# Fitting a Two-Helix Minibinder to a Uma2-Family Endonuclease

Target, a Uma2-family endonuclease from Mesorhizobium with a restriction endonuclease fold: MNIQSRLPTTPDEFLRWNEGREGKREFVNGKVVEMMINVTRNHARIATNTLVALARRLDLARFDVGSADFGVRTPDGIRYPDVYVDHKTDASRGDDLAATEPVMLVEILSSSSYGRDFVEKLADYSKVASLRHYLILSQDDPRAWLWSRGDSSEWTGPKEIVGADEKVELQALAIALDMSELFAGIGH

Starting binder, a 66-residue minibinder: MKEFSKLEQLKNFLKMGFESLLIFIEEIEELDPDDDSEEAKEKRKEMIKKVTEEHLEVFEEEIKKL

Co-folded model of the target and the binder:
């Protein structure tokens, strides 16, 4: 039985402390923050569709693609985005608890996303120096917002993408995603 | 590893944070689109006020980090 009772005070302590614990938590400005784990069917389906669409197009020898349970370091703590793309490097290890060079992150809007937590995540992710794409997906219709960054510090966008016939152009990854794929099977 | 300056971080966040607020306002306006009751309208108005206030609070917190 794991009985660690003291709260972590650093990101590395948090990652170890959080490993194998039930529930969802993030580390925000030195504090453990409990997260809600309830999602709608649309949210869950879009997350899966997005993961599959990325995994089908990316060279998985060069990139790790996954969801929710793998951490992302920011200057302000540890976050768990809905979908991530992490560039594999010589420093990457199988027992890592967090991404080493995240290139793309995806968040899916929900009613719980309207709160303060989402705008705090936006602040955190915008500071991640390796990040080139931040994709926000509606769960109600085929609508997306794409922030992109080149080699400079400047984020550009959002590019609003509306309609099942459109594509999400991910220039830093040299791929495009089909909106019809991401939003396949969503209901109203 | 390239780090962003504090000013670069703030400028990026203010731009992105404002656009986030507009996205949420649009999403709230589209909640229950067939429900034109006064209760639904008032609920949407209160949600917009709350999300706006929360964004402003985070803007202030990020400004303090400068």
């Amino acid at each position: 039985m794991n009985i660690q009772s003291r709260l972590p005070t650093t990101p590395d302590e948090f990652l170890r402390w959080n490993e194998g614990r039930e529930g969802k938590r993030e580390f925000v400005n030195g504090k453990v923050v409990e997260m809600m784990i309830n999602v709608t069917r649309n949210h869950a389906r879009i997350a899966t569709n997005t993961l599959v669409a990325l995994a089908r197009r990316l060279d998985l020898a060069r990139f790790d693609v996954g969801s929710a349970d793998f951490g992302v370091r920011t200057p302000d703590g540890i976050r768990y985005p809905d979908v991530y793309v992490d560039h594999k490097t010589d420093a990457s290890r199988g027992d890592d608890l967090a991404a080493t060079e995240p290139v793309m992150l995806v968040e899916i809007l929900s009613s719980s996303s309207y709160g303060r937590d989402f705008v705090e995540k936006l602040a955190d992710y915008s500071k991640v120096a390796s990040l080139r794409h931040y994709l926000i997906l509606s769960q109600d219709d085929p609508r997306a917002w794409l922030w992109s960054r080149g080699d400079s510090s400047e984020w550009t966008g959002p590019k609003e993408i509306v309609g099942a016939d459109e594509k999400v152009e991910l220039q830093a990854l040299a791929i495009a995603l089909d909106m019809s794929e991401l939003f396949a099977g969503i209901g109203h | 590893m390239k780090e962003f300056s504090k000013l670069e971080q703030l400028k990026n966040f203010l731009k992105m944070g404002f656009e986030s607020l507009l996205i949420f306002i649009e999403e709230i306006e589209e909640l229950d689109p067939d429900d034109d009751s006064e209760e639904a309208k008032e609920k949407r108005k209160e949600m917009i006020k709350k999300v706006t206030e929360e964004h402003l609070e985070v803007f202030e917190e990020e400004i303090k980090k400068l």

No binding was measured for any design here; the structures and the effects of every mutation are computed predictions.

The site on the target combines greasy and charged ground. One target helix offers F118, V119, L122 and A123, with R116, E120 and K127 close by. Strands add the aromatic W145 and W147 beside R143 and E160, while loops supply Y114, S153 and W155. The binder meets this surface with two helices. In the starting model, binder helix 1 lays F13, M16, I23 and F24 against the greasy parts, and N12 hydrogen-bonds through its side chain to the backbone of the target's S153 and W155. Binder helix 2 brings E57 and E61 to R116, E62 to K127 and K65 to D76, all as salt bridges.

Each trial alters the current lead, which at first is the starting design.

## Trial 1: K to R at position 2, K to P at position 65

With both mutations in place, predicted affinity falls steeply, and the current lead stays. K2, in the binder's leading loop, only grazes the target's A129 and D151. K65, near the end of helix 2, forms a salt bridge with the target's D76. The variant cannot be placed reliably, so its new contacts are unknown. Proline fits poorly within a helix and is the likelier culprit, but the pair is not separated.

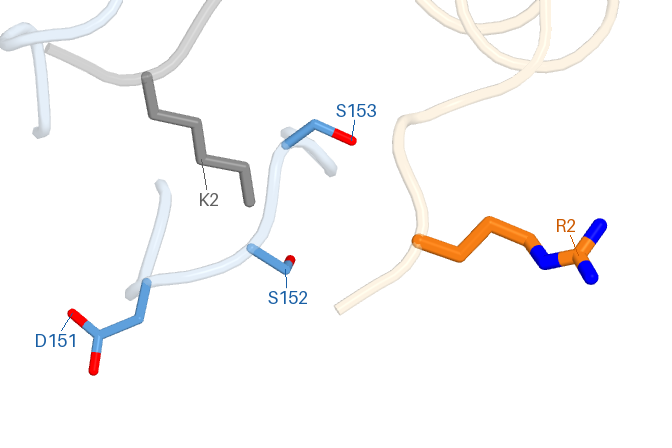
K to R at position 2, laid onto the earlier design's pose near target residues D151, S152 and S153, with the old side chain gray, the new one orange and the target blue. In every panel, a dashed line is a polar contact in that particular model; the discussion ignores those that don't recur across predictions.

## Trial 2: M to Y at position 16, E to F at position 57

The modelled interface deteriorates severely with this pair, and neither mutation is kept. On helix 1, M16 nestles against the target's L122, S126, W147 and W155. On helix 2, E57 pairs with the target's R116. The model gives no trustworthy placement for the variant. Phenylalanine has no charge to offer R116, which may hurt, but tyrosine at 16 could be equally to blame.

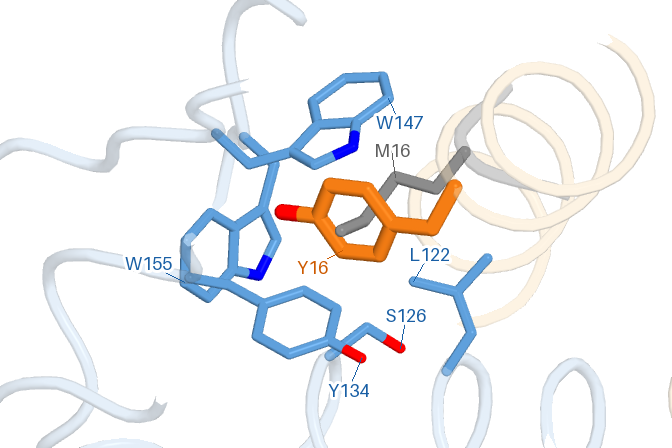
M to Y at position 16, laid onto the earlier design's pose beside target residues L122, S126, Y134, W147 and W155.

## Trial 3: K to R at position 15

Predicted affinity is essentially unchanged, so the current lead stands. K15 sits on helix 1 and makes only passing contact with the target's W147, W155, T156 and G157; R15 is just as loosely engaged, near E154 and W155. Swapping one positive side chain for another at a lightly used position probably changes little.

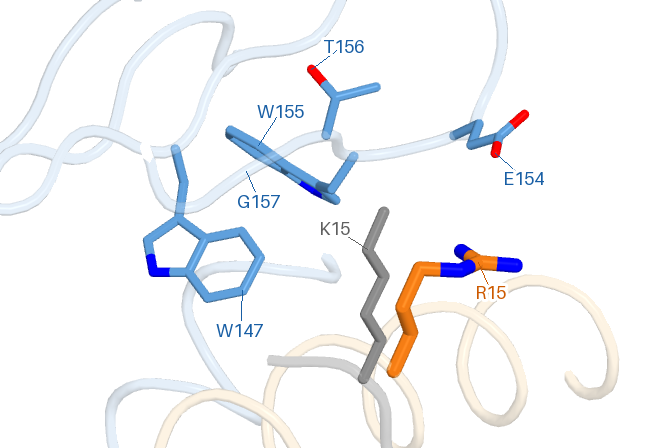
K to R at position 15, with target residues W147, E154, W155, T156 and G157.

## Trial 4: S to L at position 20

Predicted affinity rises, and this variant becomes the current lead. S20, on helix 1, scarcely reaches the target's F118 and L122. L20 settles against both and against V119 as well, although E54 on helix 2 loses its contact with the target's G115. The likely reason is that a larger, nonpolar side chain suits these greasy neighbors better than a small polar one.

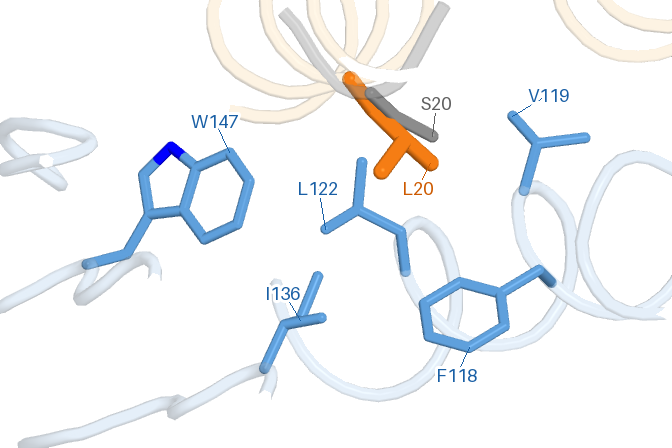
S to L at position 20, facing target residues F118, V119, L122, I136 and W147.

## Trial 5: M to Y at position 16, L to Y at position 20

This double change brings a large predicted loss, and the lead with L20 remains. Both residues lie on helix 1: M16 touches the target's L122, S126, W147 and W155, while L20 covers F118, V119 and L122. No dependable pose emerges for the variant. Two bulky rings may be too much for surfaces already filled by M16 and L20, but the trial cannot divide the blame.

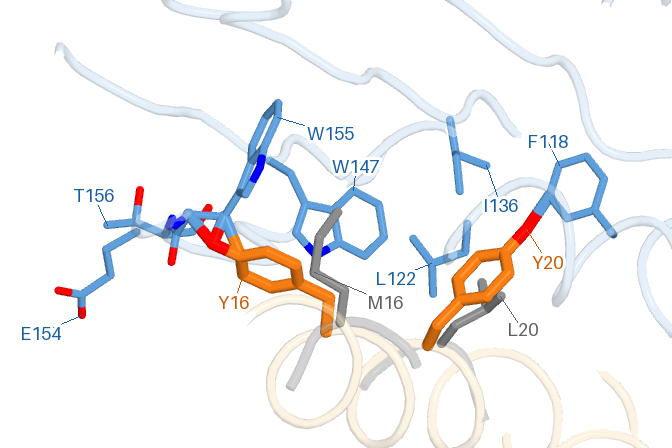
M to Y at position 16 and L to Y at position 20, with target residues F118, L122, I136, W147, E154, W155 and T156.

## Trial 6: E to P at position 8

The modelled interface neither improves nor deteriorates appreciably, and E8 is retained. E8, early in helix 1, hydrogen-bonds to the target's S153; P8 merely brushes it. Elsewhere, F4 loses contact with K127, and K65 loses its links to N29 and D76. The contacts do not explain why these losses cost so little in the prediction.

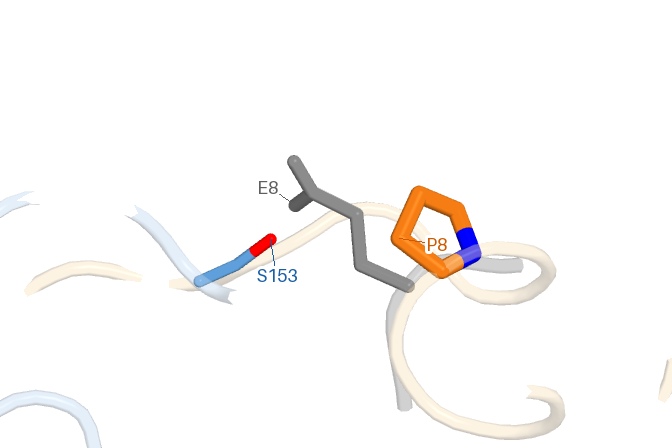
E to P at position 8, next to target residue S153.

## Trial 7: F to L at position 24, E to Y at position 27

Predicted affinity stays level, and neither mutation is adopted. Both positions are on helix 1. F24 spans the target's L109, S113, Y114 and F118, whereas L24 keeps only Y114. E27 gives up its salt bridge with the target's R143; Y27 instead hydrogen-bonds to S138 and D140 and rests on L109 and Y114. The binder's E30 now pairs with R143, which may offset the charge lost at 27.

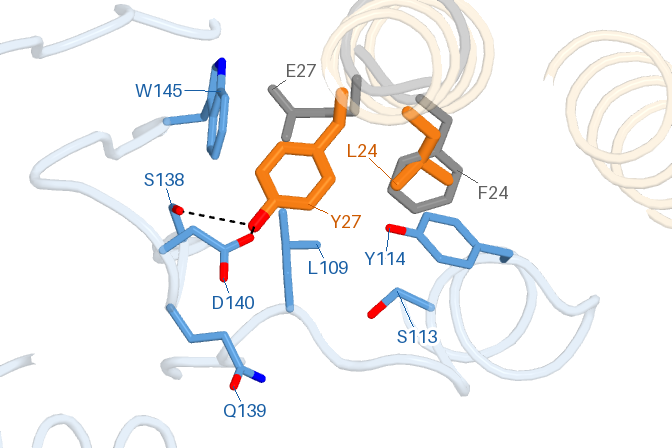
F to L at position 24 and E to Y at position 27, with target residues L109, S113, Y114, S138, Q139, D140 and W145.

## Trial 8: M to I at position 1, M to D at position 16

Predicted affinity drops sharply, and the current lead is unchanged. M1, at the start of the loop, has only a glancing contact with the target's E101. M16 is much more involved, lying against L122, S126, W147 and W155. The variant's pose is too uncertain to read. A negative charge among largely nonpolar neighbors is a plausible cause, though the mutation at position 1 is not ruled out.

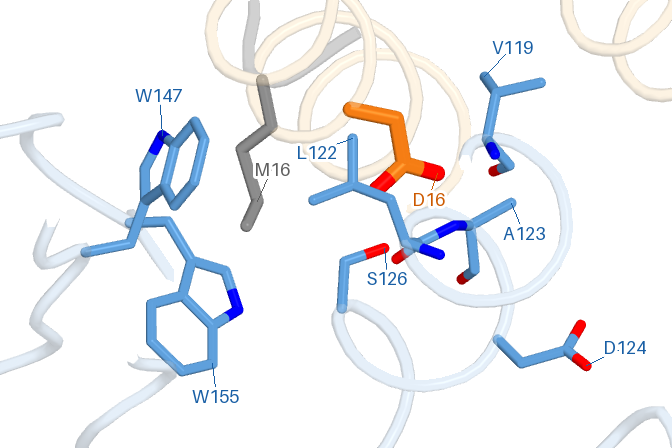
M to D at position 16, laid onto the earlier design's pose with target residues V119, L122, A123, D124, S126, W147 and W155.

## Trial 9: F to Y at position 4

The prediction shows no meaningful shift, and F4 stays. In the loop before helix 1, F4 rests on the target's K127, A129, R149 and S153. Y4 keeps all but K127 and adds S152, while the hydrogen bonds from E8 to S153 and from K65 to N29 disappear. Both side chains are aromatic and similar in size, which probably accounts for the even result.

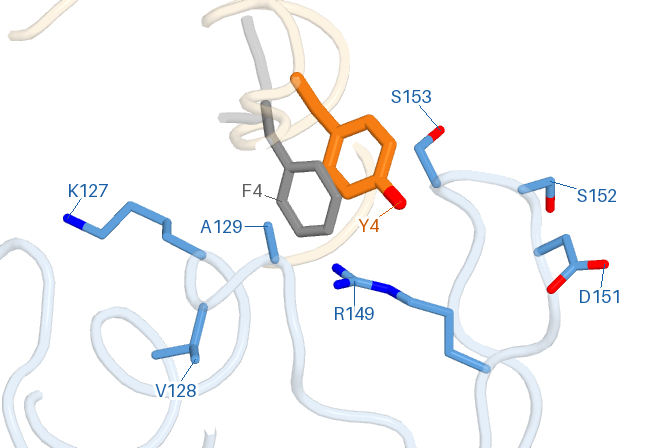
F to Y at position 4, among target residues K127, V128, A129, R149, D151, S152 and S153.

## Trial 10: M to Y at position 16

Made alone, this mutation causes a large fall in predicted affinity, so M16 remains. Y16 still touches the target's L122, W147 and W155 but leaves S126, and N12 loses both side-chain hydrogen bonds to the backbone of S153 and W155. A rigid ring probably fits less well here than methionine's flexible chain. The result also shows that tyrosine at 16 is enough to account for a large loss in trial 5.

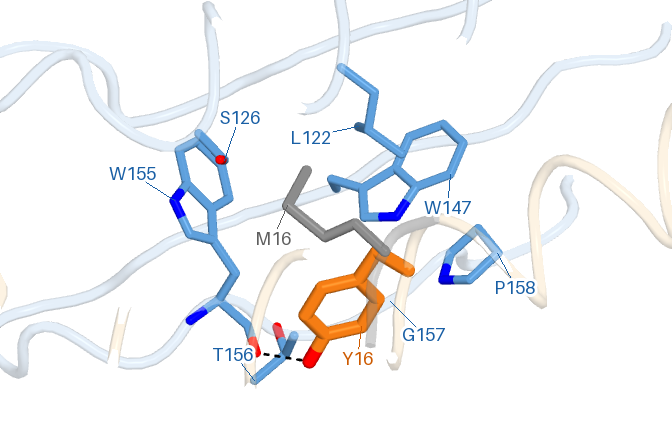
M to Y at position 16, surrounded by target residues L122, S126, W147, W155, T156, G157 and P158.

## Trial 11: I to T at position 23

The modelled interface deteriorates plainly, and I23 is kept. On helix 1, I23 lies against the target's W145 and W147; T23 retains only W145. L20 picks up W147, but E8 drops its hydrogen bond to S153. Threonine is smaller and more polar than isoleucine, which likely makes it a poorer partner for the two tryptophans.

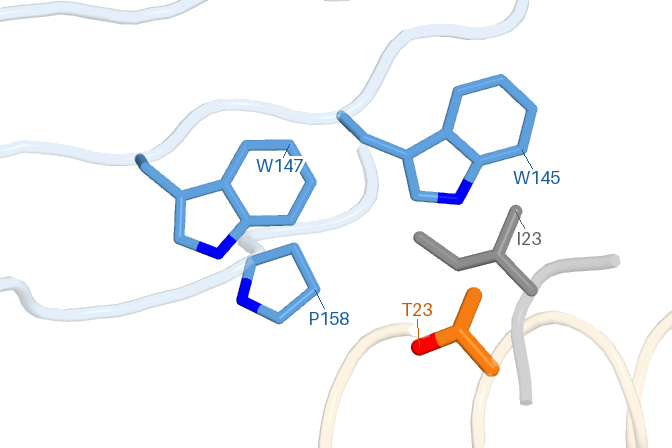
I to T at position 23, near target residues W145, W147 and P158.

## Trial 12: F to L at position 4

Predicted affinity is about even with the current lead, which stays in place. F4 touches the target's K127, A129, R149 and S153, while L4 keeps S153 alone. Leucine remains nonpolar, but that does not fully explain why so much lost contact goes unpunished; this loop position may simply contribute little.

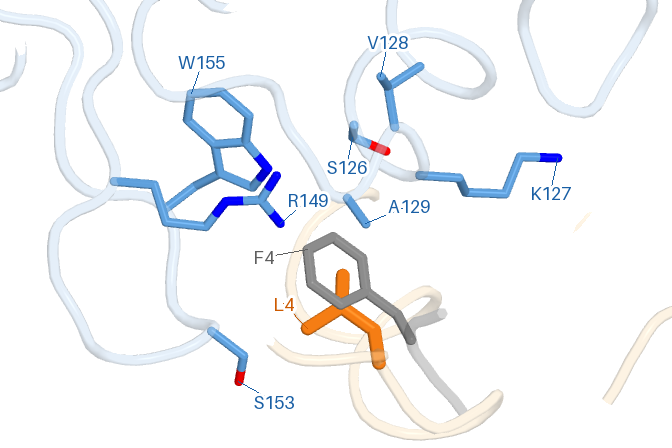
F to L at position 4, with target residues S126, K127, V128, A129, R149, S153 and W155.

## Trial 13: E to R at position 19, F to M at position 24

The pair leaves the modelled interface much as it was, and neither is carried forward. On helix 1, E19 and R19 alike rest on the target's P158. M24 holds S113 and Y114 but gives up the L109 and F118 contacts of F24, while the binder's E27 gains L109. Methionine is still sizable and nonpolar, which may be enough at 24.

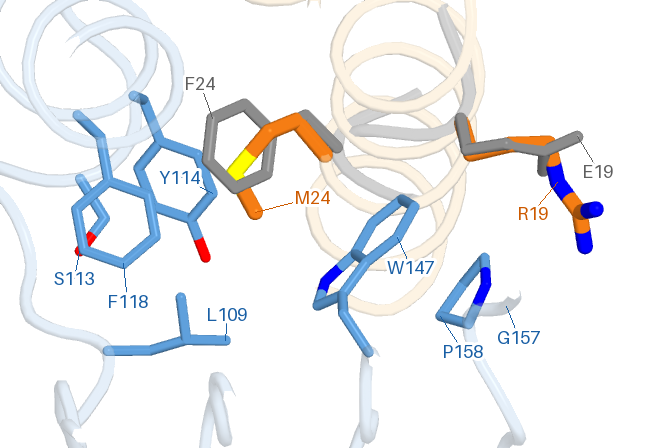
E to R at position 19 and F to M at position 24, with target residues L109, S113, Y114, F118, W147, G157 and P158.

## Trial 14: M to H at position 1, K to L at position 65

Predicted affinity barely moves, and the current lead is retained. H1 gains a hydrogen bond to the target's E101, which M1 only skims. At the end of helix 2, K65 bonds to N29 and D76 but also sits near the like-charged K127; L65 has no lasting contact. Gains and losses may cancel, though the pair leaves that open.

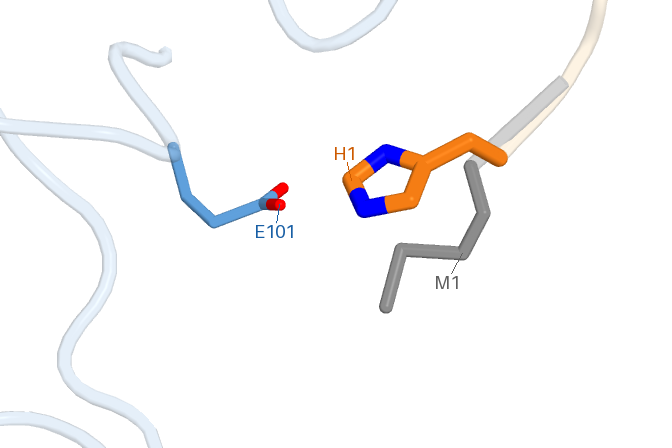
M to H at position 1, beside target residue E101.

## Trial 15: E to R at position 30, E to I at position 54

Predicted affinity rises with these two together, and both join L20 in the new current lead. On helix 1, E30 has no settled contact; R30 forms a salt bridge with the target's E160, despite lying close to the like-charged R143. On helix 2, E54 gives up a side-chain hydrogen bond to the backbone of R116, while I54 rests on G115 and R116. The new opposite-charge pair may help, but the two contributions are not separated.

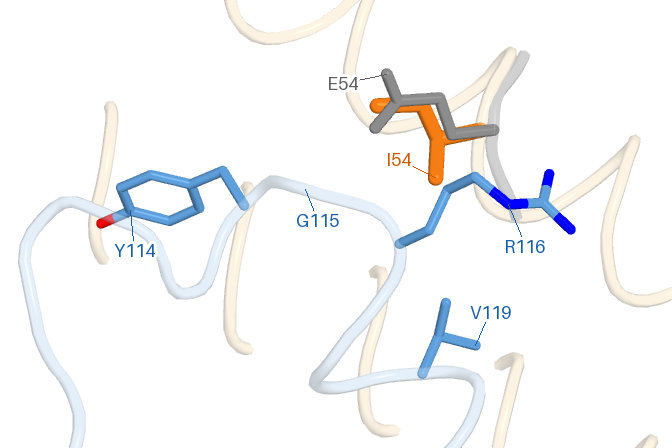
E to I at position 54, against target residues Y114, G115, R116 and V119.

## Trial 16: E to V at position 19, E to Y at position 27

The modelled interface worsens, and the current lead keeps both glutamates. V19 adds W147 to the P158 contact of E19. Y27 stays on W145 and hydrogen-bonds to S138, but the salt bridge from E27 to the target's R143 is gone. With arginine now at position 30, no glutamate there can take over that pairing, a possible reason for the loss, although V19 may share in it.

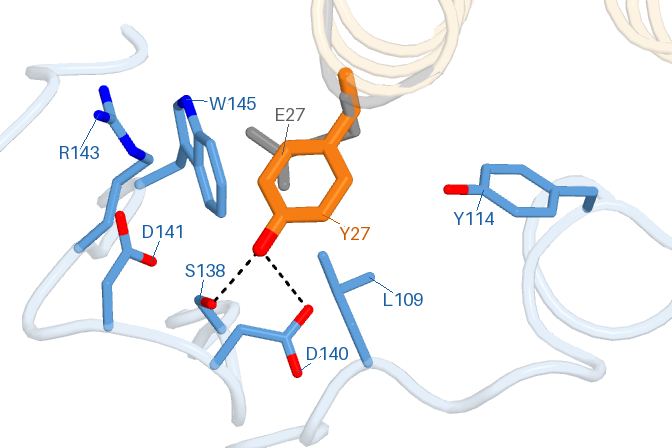
E to Y at position 27, with target residues L109, Y114, S138, D140, D141, R143 and W145.

## The final design

The best design overall is the one from trial 15, carrying L20, R30 and I54. Its predicted affinity is far above that of the starting binder.

Final binder: MKEFSKLEQLKNFLKMGFELLLIFIEEIERLDPDDDSEEAKEKRKEMIKKVTEIHLEVFEEEIKKL

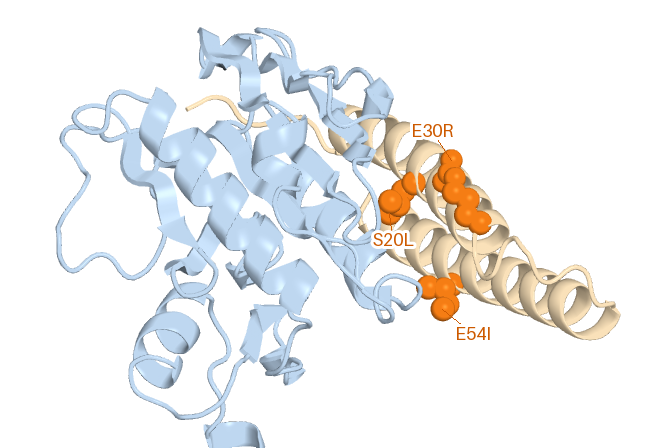
The whole final complex, with the target pale blue, the binder pale orange and the side chains that differ from the start shown as orange spheres.

## What this target wants from a binder

The predictions favor a nonpolar stripe along helix 1. Position 16 is the most sensitive one tested: it wants methionine's flexible, greasy chain, not tyrosine, and probably not aspartate, which was tried only alongside another change. Position 20 favors leucine over serine against F118, V119 and L122, and position 23 favors isoleucine over threonine against the tryptophans. Position 24 seems more forgiving, since leucine and methionine each pass in paired trials, and position 4 accepts phenylalanine, tyrosine or leucine.

Charge matters around this stripe. Glutamate at 27 suits R143, and tyrosine there never helps, though it was always tested with a partner. Arginine at 30 and isoleucine at 54 are favored as a pair, with their separate worth unknown. On helix 2, glutamates at 57, 61 and 62 face R116 and K127 sensibly, but no trial tests any of them alone.

It seems wise to avoid proline near the end of helix 2, although it is tolerated at position 8, and to avoid bulk or charge at position 16. Lost contacts alone are a poor guide: at positions 4 and 8, several vanish with little predicted cost.